User: The target is the UPF0102 protein ENR17_00985, from Bacteroidota.

Target sequence: MPSNLETGKQGEQIATEFLEAKGWRIAERNWRAGRGEIDLIAWAEERLLVFVEVKTRAGDGFGGPEEAVDARKQDIMARTAGAYMEHIGYDWEIRFDIVAVLLKGDKVLEIRHVEDAFFPM

Starting nanobody: EVQLVESGGGLVQPGGSLRLSCAASGGNLIGSSIGWFRQAPGKEREFVAAIRWSSGIAAYADSVKGRFTISADNSKNTAYLQMNSLKPEDTAVYYCAKIHSPRNKDWGQGTLVTVSS

Computed backbone of the complex, before any changes:
């Protein structure tokens, strides 16, 4: 069984390819500011910047509703997203999404994309 | 550019209820949030609640969870804040905002809510 770190990296690559197949442009992977990290940052449209949490699981199915991001994690992601926006000088629409990847070994069993998973505050 | 008009403020006794409305006109609301913020005299404007326009997902400040409910009616281009079990501490001017991003909001004019015996 791959380690949790290896599974996470595999899931992020799968999510990248999934979003690119939708025509999204990946701007950053594993972007960090302070204590925060955002798994993927992507342009869904010319003026819609999406911050993506990638959730990767090994097993036979997803848990609850794509493992909703708890309030502490949401706060960290929002602050990290704000830092990125300041870094690139962007003040327009943003969104927070979840891409959940279910793996069994090296096979992708399912990918779920939850748009608007939680609030940018 | 969207224009926002708040309504529904007023005087109410502790334990009472009010429903605030935020009517939006102009602009495209897809991909954005409508939020409620409040400002008590001498204090900074603080977040109360917000709703993603397209998905209906809502967020609340801890101080109002379980008492306030935000909703949206796409057919009327209006967001609502149902405020129940009101306390004197809820007294403030309530502002509606279209939230593009944390630093880029379009604000309404505000509506006063007073909770007092």
């Amino acid at each position: 069984m791959p380690s949790n770190l290896e599974t996470g990296k595999q899931g992020e690559q799968i999510a990248t390819e999934f979003l690119e197949a939708k025509g999204w442009r990946i701007a950053e992977r594993n972007w960090r500011a302070g204590r925060g990290e955002i798994d993927l940052i992507a342009w869904a449209e010319e003026r819609l910047l999406v911050f993506v949490e990638v959730k990767t699981r090994a097993g036979d199915g997803f848990g609850g509703p794509e493992e909703a991001v708890d309030a502490r994690k949401q706060d960290i992601m929002a602050r990290t997203a704000g830092a990125y926006m300041e870094h690139i000088g962007y003040d327009w629409e943003i969104r927070f999404d979840i891409v959940a990847v279910l793996l069994k070994g090296d096979k992708v069993l399912e990918i779920r994309h939850v748009e608007d998973a939680f609030f940018p505050m | 550019e969207v224009q926002l008009v708040e309504s529904g403020g007023g005087l109410v006794q502790p334990g009472g209820s009010l429903r605030l409305s935020c009517a939006a006109s102009g602009g495209n609301l897809i991909g954005s949030s409508i939020g409620w913020f409040r400002q008590a005299p001498g204090k900074e404007r603080e977040f109360v609640a917000a709703i993603r326009w397209s998905s209906g997902i809502a967020a609340y400040a801890d101080s109002v969870k379980g008492r306030f409910t935000i909703s949206a009616d796409n057919s009327k281009n209006t967001a609502y804040l149902q405020m129940n079990s009101l306390k004197p501490e809820d007294t403030a001017v309530y502002y509606c905002a279209k939230i593009h991003s944390p630093r880029n909001k379009d604000w309404g004019q505000g509506t006063l809510v007073t909770v007092s015996s």

Reply: The structures and binding effects discussed here may be plausible, but all are computed, not measured.

User: Numbering sequentially along each chain, what does the nanobody change A50W do in the first trial?

Reply: The modelled interaction gets weaker. A50, in CDR2, rests against the target's F119, and with tryptophan there the nanobody has no reliable placement. The large ring probably needs more room than this spot offers.

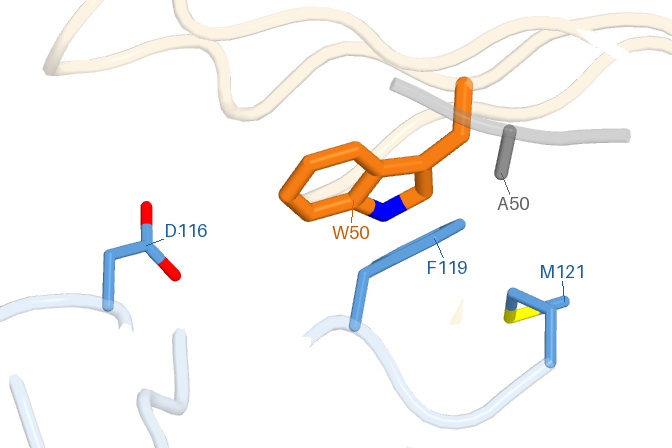
A50W near the target's D116, F119 and M121, with the old side chain gray, the new one orange and target residues blue. These views use one predicted model apiece and draw its polar contacts as dashes; the text follows the consensus of the predictions, so the two can differ.

User: What about N104K, in CDR3?

Reply: The predicted interaction is about the same. N104 lies against the target's D91 and hydrogen bonds to its backbone. The lysine variant's position is uncertain, so its contacts cannot explain the tie, and N104 stays.

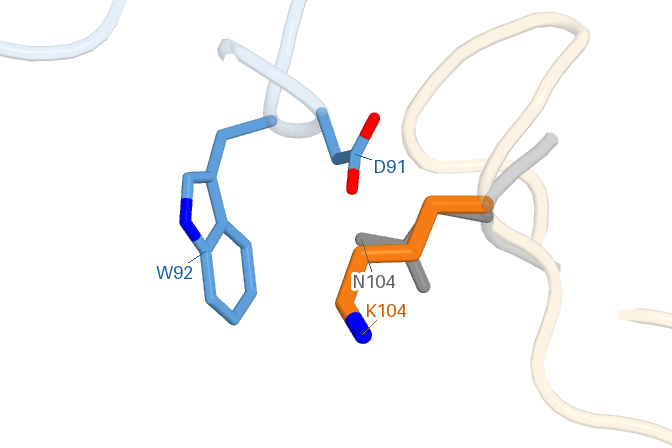
N104K beside the target's D91 and W92.

User: How do S32P, A50D and S101A fare together?

Reply: They weaken the modelled interaction and leave the complex poorly defined. Originally, S32 in CDR1 grazes the target's E93, A50 meets F119, and S101 in CDR3 hydrogen bonds to the backbone of D91. Losing that hydroxyl or placing a charge against an aromatic ring could hurt, but neither is tested alone.

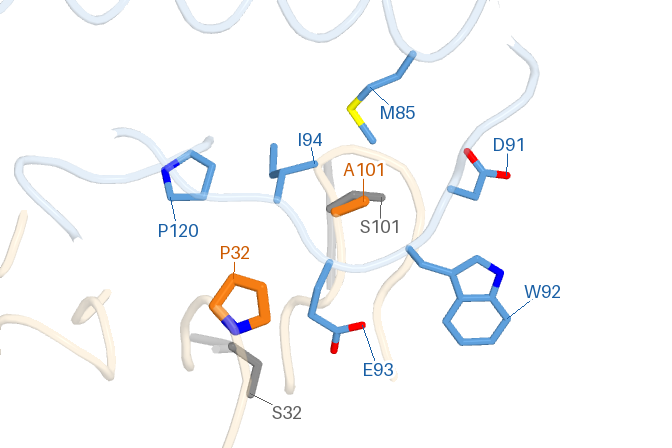
S101A and S32P, overlaid on the earlier pose, near the target's D91, W92, E93 and I94.

User: And I57V, in CDR2?

Reply: It makes no real difference to predicted binding. Isoleucine packs against the target's D116, while the shorter valine only brushes D116 and F119. That packing seems to matter little, and the starting nanobody remains the best design so far.

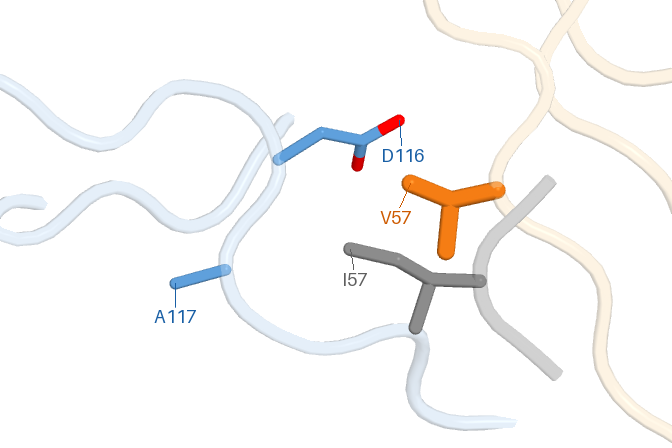
I57V next to the target's D116 and A117.

User: What happens with S32M, A50R and R52A?

Reply: The modelled interaction is weaker, with no dependable binding arrangement. R52, in CDR2, forms a salt bridge with the target's D116 and leans on F119, and alanine cannot replace that charge. Positions 32 and 50 also grow, so the cause is unresolved.

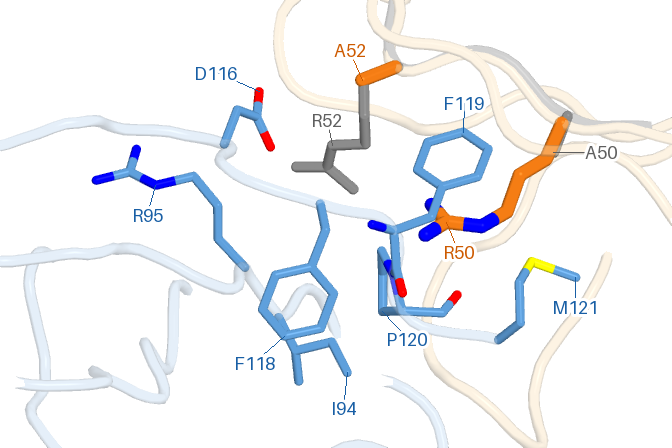
A50R and R52A, superimposed on the earlier pose, with the target's D116, F119 and M121.

User: What does I99V do in CDR3?

Reply: Predicted binding holds about level. Valine packs against the target's M121 as isoleucine does, although the nanobody's I57 loses its packing on D116. Either branched hydrophobic side chain appears to serve, and I99 is kept.

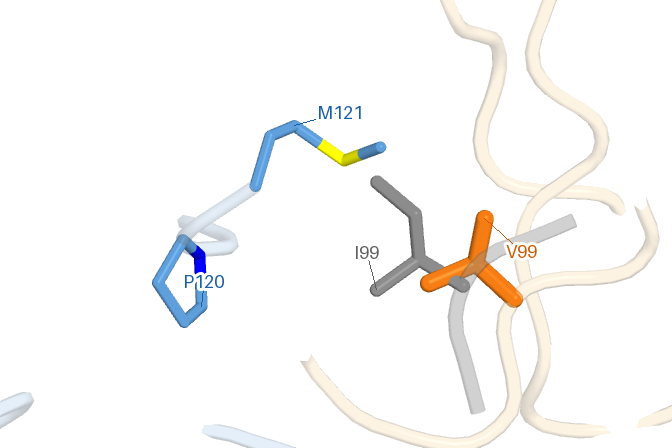
I99V by the target's P120 and M121.

User: And S33D, in CDR1?

Reply: This weakens the modelled interaction. S33 sits against the target's F119, and the aspartate variant finds no convincing fit. Burying a carboxylate beside that nonpolar ring is probably costly.

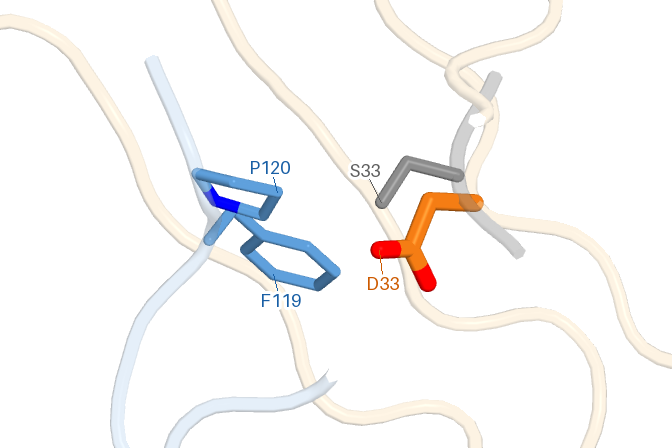
S33D with the target's F119 and P120.

User: How does S32R fare?

Reply: The computed interaction gets weaker. Serine only skims the target's E93, and although arginine could in principle pair with it, no trustworthy arrangement emerges. The position may suit a small side chain.

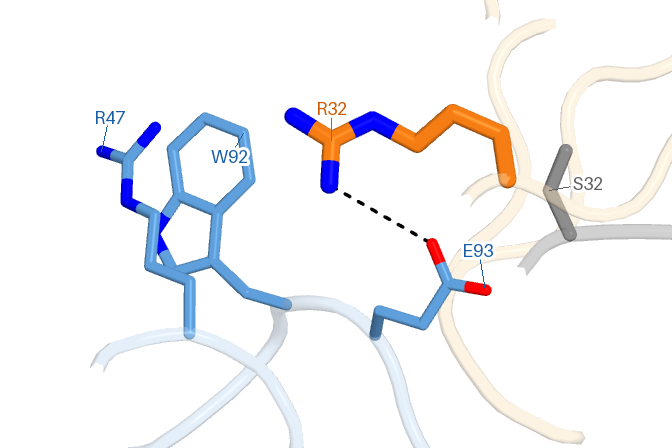
S32R near the target's R47, W92 and E93.

User: What about S33G, A59V and S101R in one trial?

Reply: The result is a weaker modelled interaction and an uncertain placement. S33 and CDR2's A59 both touch the target's F119, while S101 bonds to the backbone of D91. Disturbing either patch could be responsible.

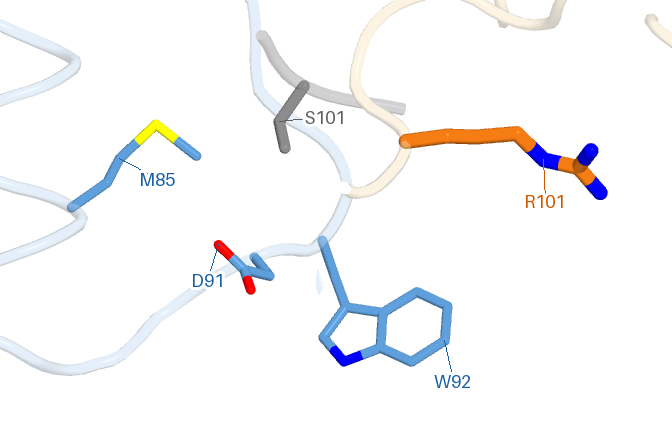
S101R, laid over the earlier pose, with the target's M85, D91 and W92.

User: And I51F, in CDR2?

Reply: With phenylalanine, the modelled interaction weakens and the pose is unreliable. I51 hardly reaches the target's F119, so lost contact explains little. This position usually faces into a nanobody's core, where extra bulk might distort the loop.

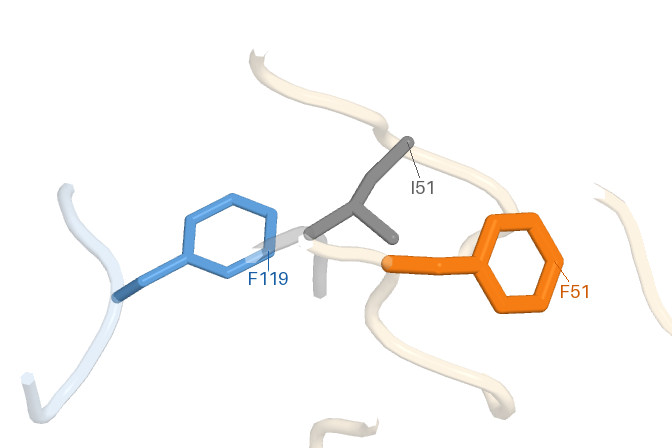
I51F and the target's F119.

User: What comes of G31I, S33M and H100Y?

Reply: The modelled interaction gets far stronger, making this the best design so far. In CDR1, G31 only grazes the target's E93 and I94, whereas I31 packs against L48 and E93. M33 keeps serine's contact with F119 and also reaches P120. In CDR3, Y100 lies against W92 and E93 as histidine does, but the hydrogen bond to E93 gives way to a backbone-to-backbone bond with the target's I94.

Elsewhere, the nanobody's K98 gains a salt bridge with E93, S101 packs on I94 and P102 on P120. R52 leaves F119, and S101 loses its bond to D91. Fuller nonpolar packing and backbone pairing plausibly explain the gain, though no single change can take the credit. All three carry forward.

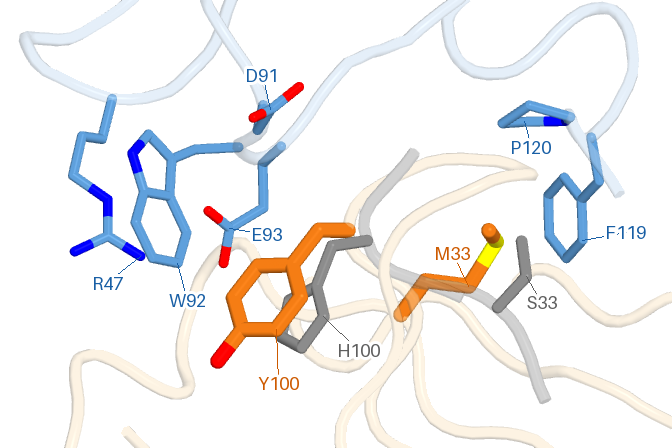
H100Y and S33M among the target's W92, E93, F119 and P120.

User: On that design, what does A59W do?

Reply: It strengthens the modelled interaction, and W59 joins the best design so far. Alanine touches the target's F119, while tryptophan spans both F119 and D116. The nanobody's I99 and P102 also settle onto F119, I57 leaves it, and A50 switches from it to M121. The broad ring probably helps enclose the target's phenylalanine.

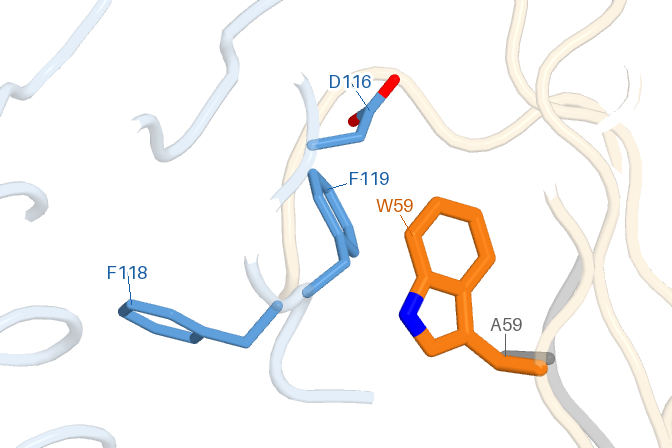
A59W beside the target's D116, F118 and F119.

User: How about M33F, A50Y and R52H?

Reply: The modelled interaction becomes far weaker, and no credible pose remains. Beforehand, M33 contacts the target's F119 and M121, A50 contacts M121, and R52 bonds to both D116 and the backbone of I94. The new rings may crowd this patch, and histidine lacks arginine's reach and steady charge, but these effects cannot be separated.

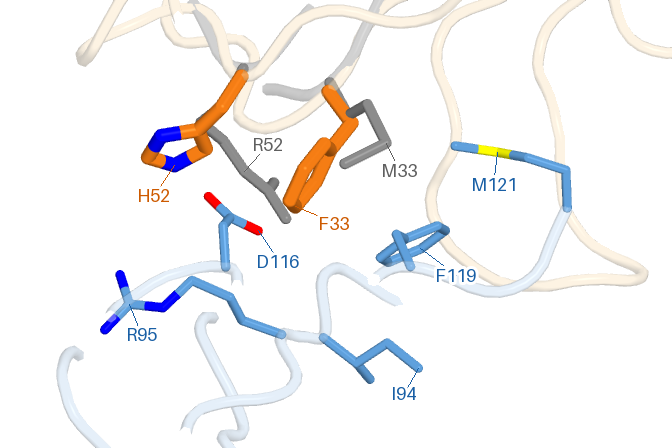
R52H and M33F, placed on the earlier pose, with the target's I94, D116, F119 and M121.

User: And A50V alone?

Reply: Predicted binding gets weaker. Alanine packs on the target's M121, but valine meets F119 instead. The nanobody's F47 gains contact with F119 and W59 with F118, while M33 loses M121, and I99 and P102 lose F119. Even modest bulk seems to upset the packing, consistent with every larger residue tried here.

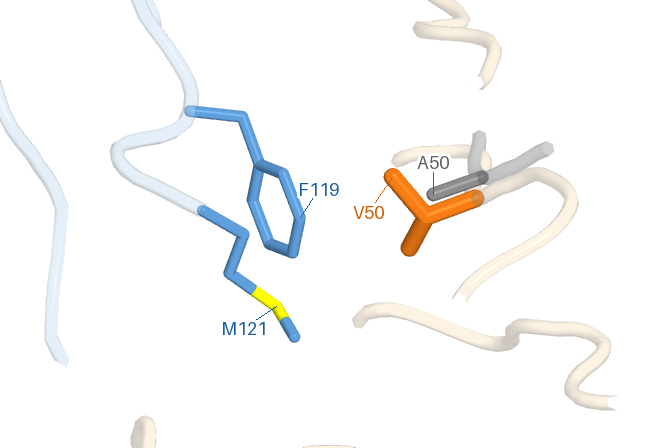
A50V with the target's F119 and M121.

User: What does Y100R do?

Reply: It makes the modelled interaction weaker. Arginine keeps the contact with the target's W92 and the backbone bond with I94, but no longer packs on E93. It bonds to the backbone of D91, while the nanobody's N104 switches to that residue's side chain. Tyrosine's flat ring apparently suits this surface better.

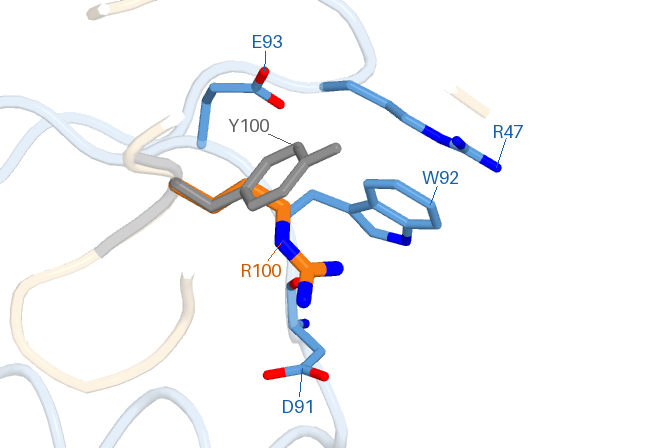
Y100R near the target's D91, W92 and E93.

User: And I30R, in CDR1?

Reply: The modelled interaction grows stronger, so R30 is carried into the best design so far. Isoleucine has no lasting contact with the target, whereas arginine forms a salt bridge with its E45. The long, positive side chain seems to extend the interface without disturbing existing contacts.

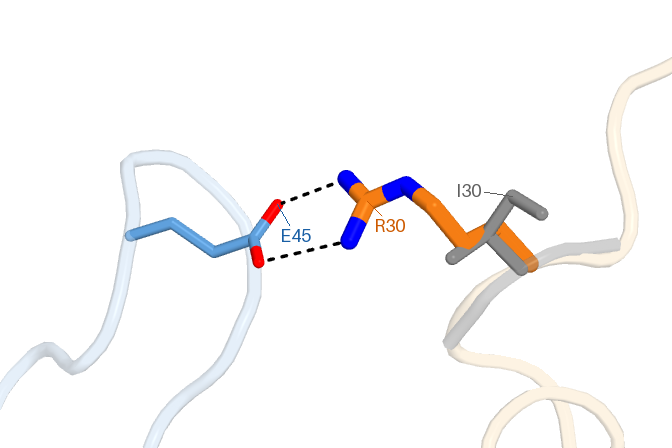
I30R and the target's E45.

User: What happens with R52S?

Reply: Serine gives a weaker modelled interaction. It hydrogen bonds to the target's D116, as the nanobody's S55 now does, but arginine's salt bridge and bond to the backbone of I94 are gone. The nanobody's M33, F47 and A50 also lose M121, with the latter two moving to F119. Arginine's charge and length probably help keep this patch aligned.

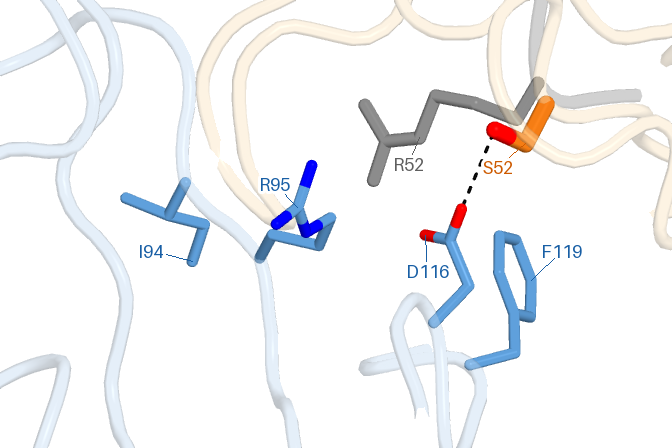
R52S with the target's I94, R95, D116 and F119.

User: Which design is best overall?

Reply: It is the one carrying I30R, G31I, S33M, A59W and H100Y. Its modelled interaction is far stronger than the starting nanobody's, and its interface is predicted with confidence.

Final sequence: EVQLVESGGGLVQPGGSLRLSCAASGGNLRISMIGWFRQAPGKEREFVAAIRWSSGIAWYADSVKGRFTISADNSKNTAYLQMNSLKPEDTAVYYCAKIYSPRNKDWGQGTLVTVSS

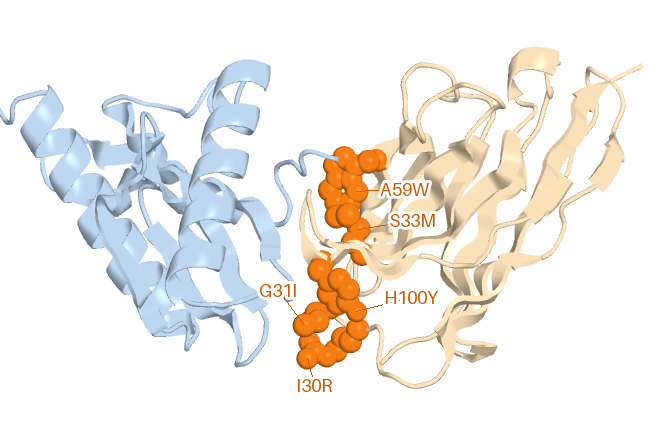
The whole final complex, with the target pale blue, the nanobody pale orange and side chains that differ from the start as orange spheres.

User: What does this target want from a binder?

Reply: The predictions favor nonpolar packing around the target's F119, P120 and M121, supplied by the nanobody's M33, framework F47, A50, W59, I99 and P102. Position 59 benefits from a large aromatic ring, while position 50 does best as alanine.

Along the target's D91 to I94, they favor an aromatic residue at nanobody position 100, lying against W92 and E93 and pairing its backbone with I94. The nanobody's I31 adds packing on L48, S32 hydrogen bonds to E93, S101 rests on M85 and I94, and N104 bonds to the backbone of D91. Positive side chains suit particular acidic sites: the nanobody's R30, R52 and K98 pair with the target's E45, D116 and E93, respectively.

The predictions argue against added bulk at nanobody positions 50 and 51, aspartate at 33, arginine at 32 or 100, and shortening R52. Trimming I57 or I99 to valine looks neutral in the starting design.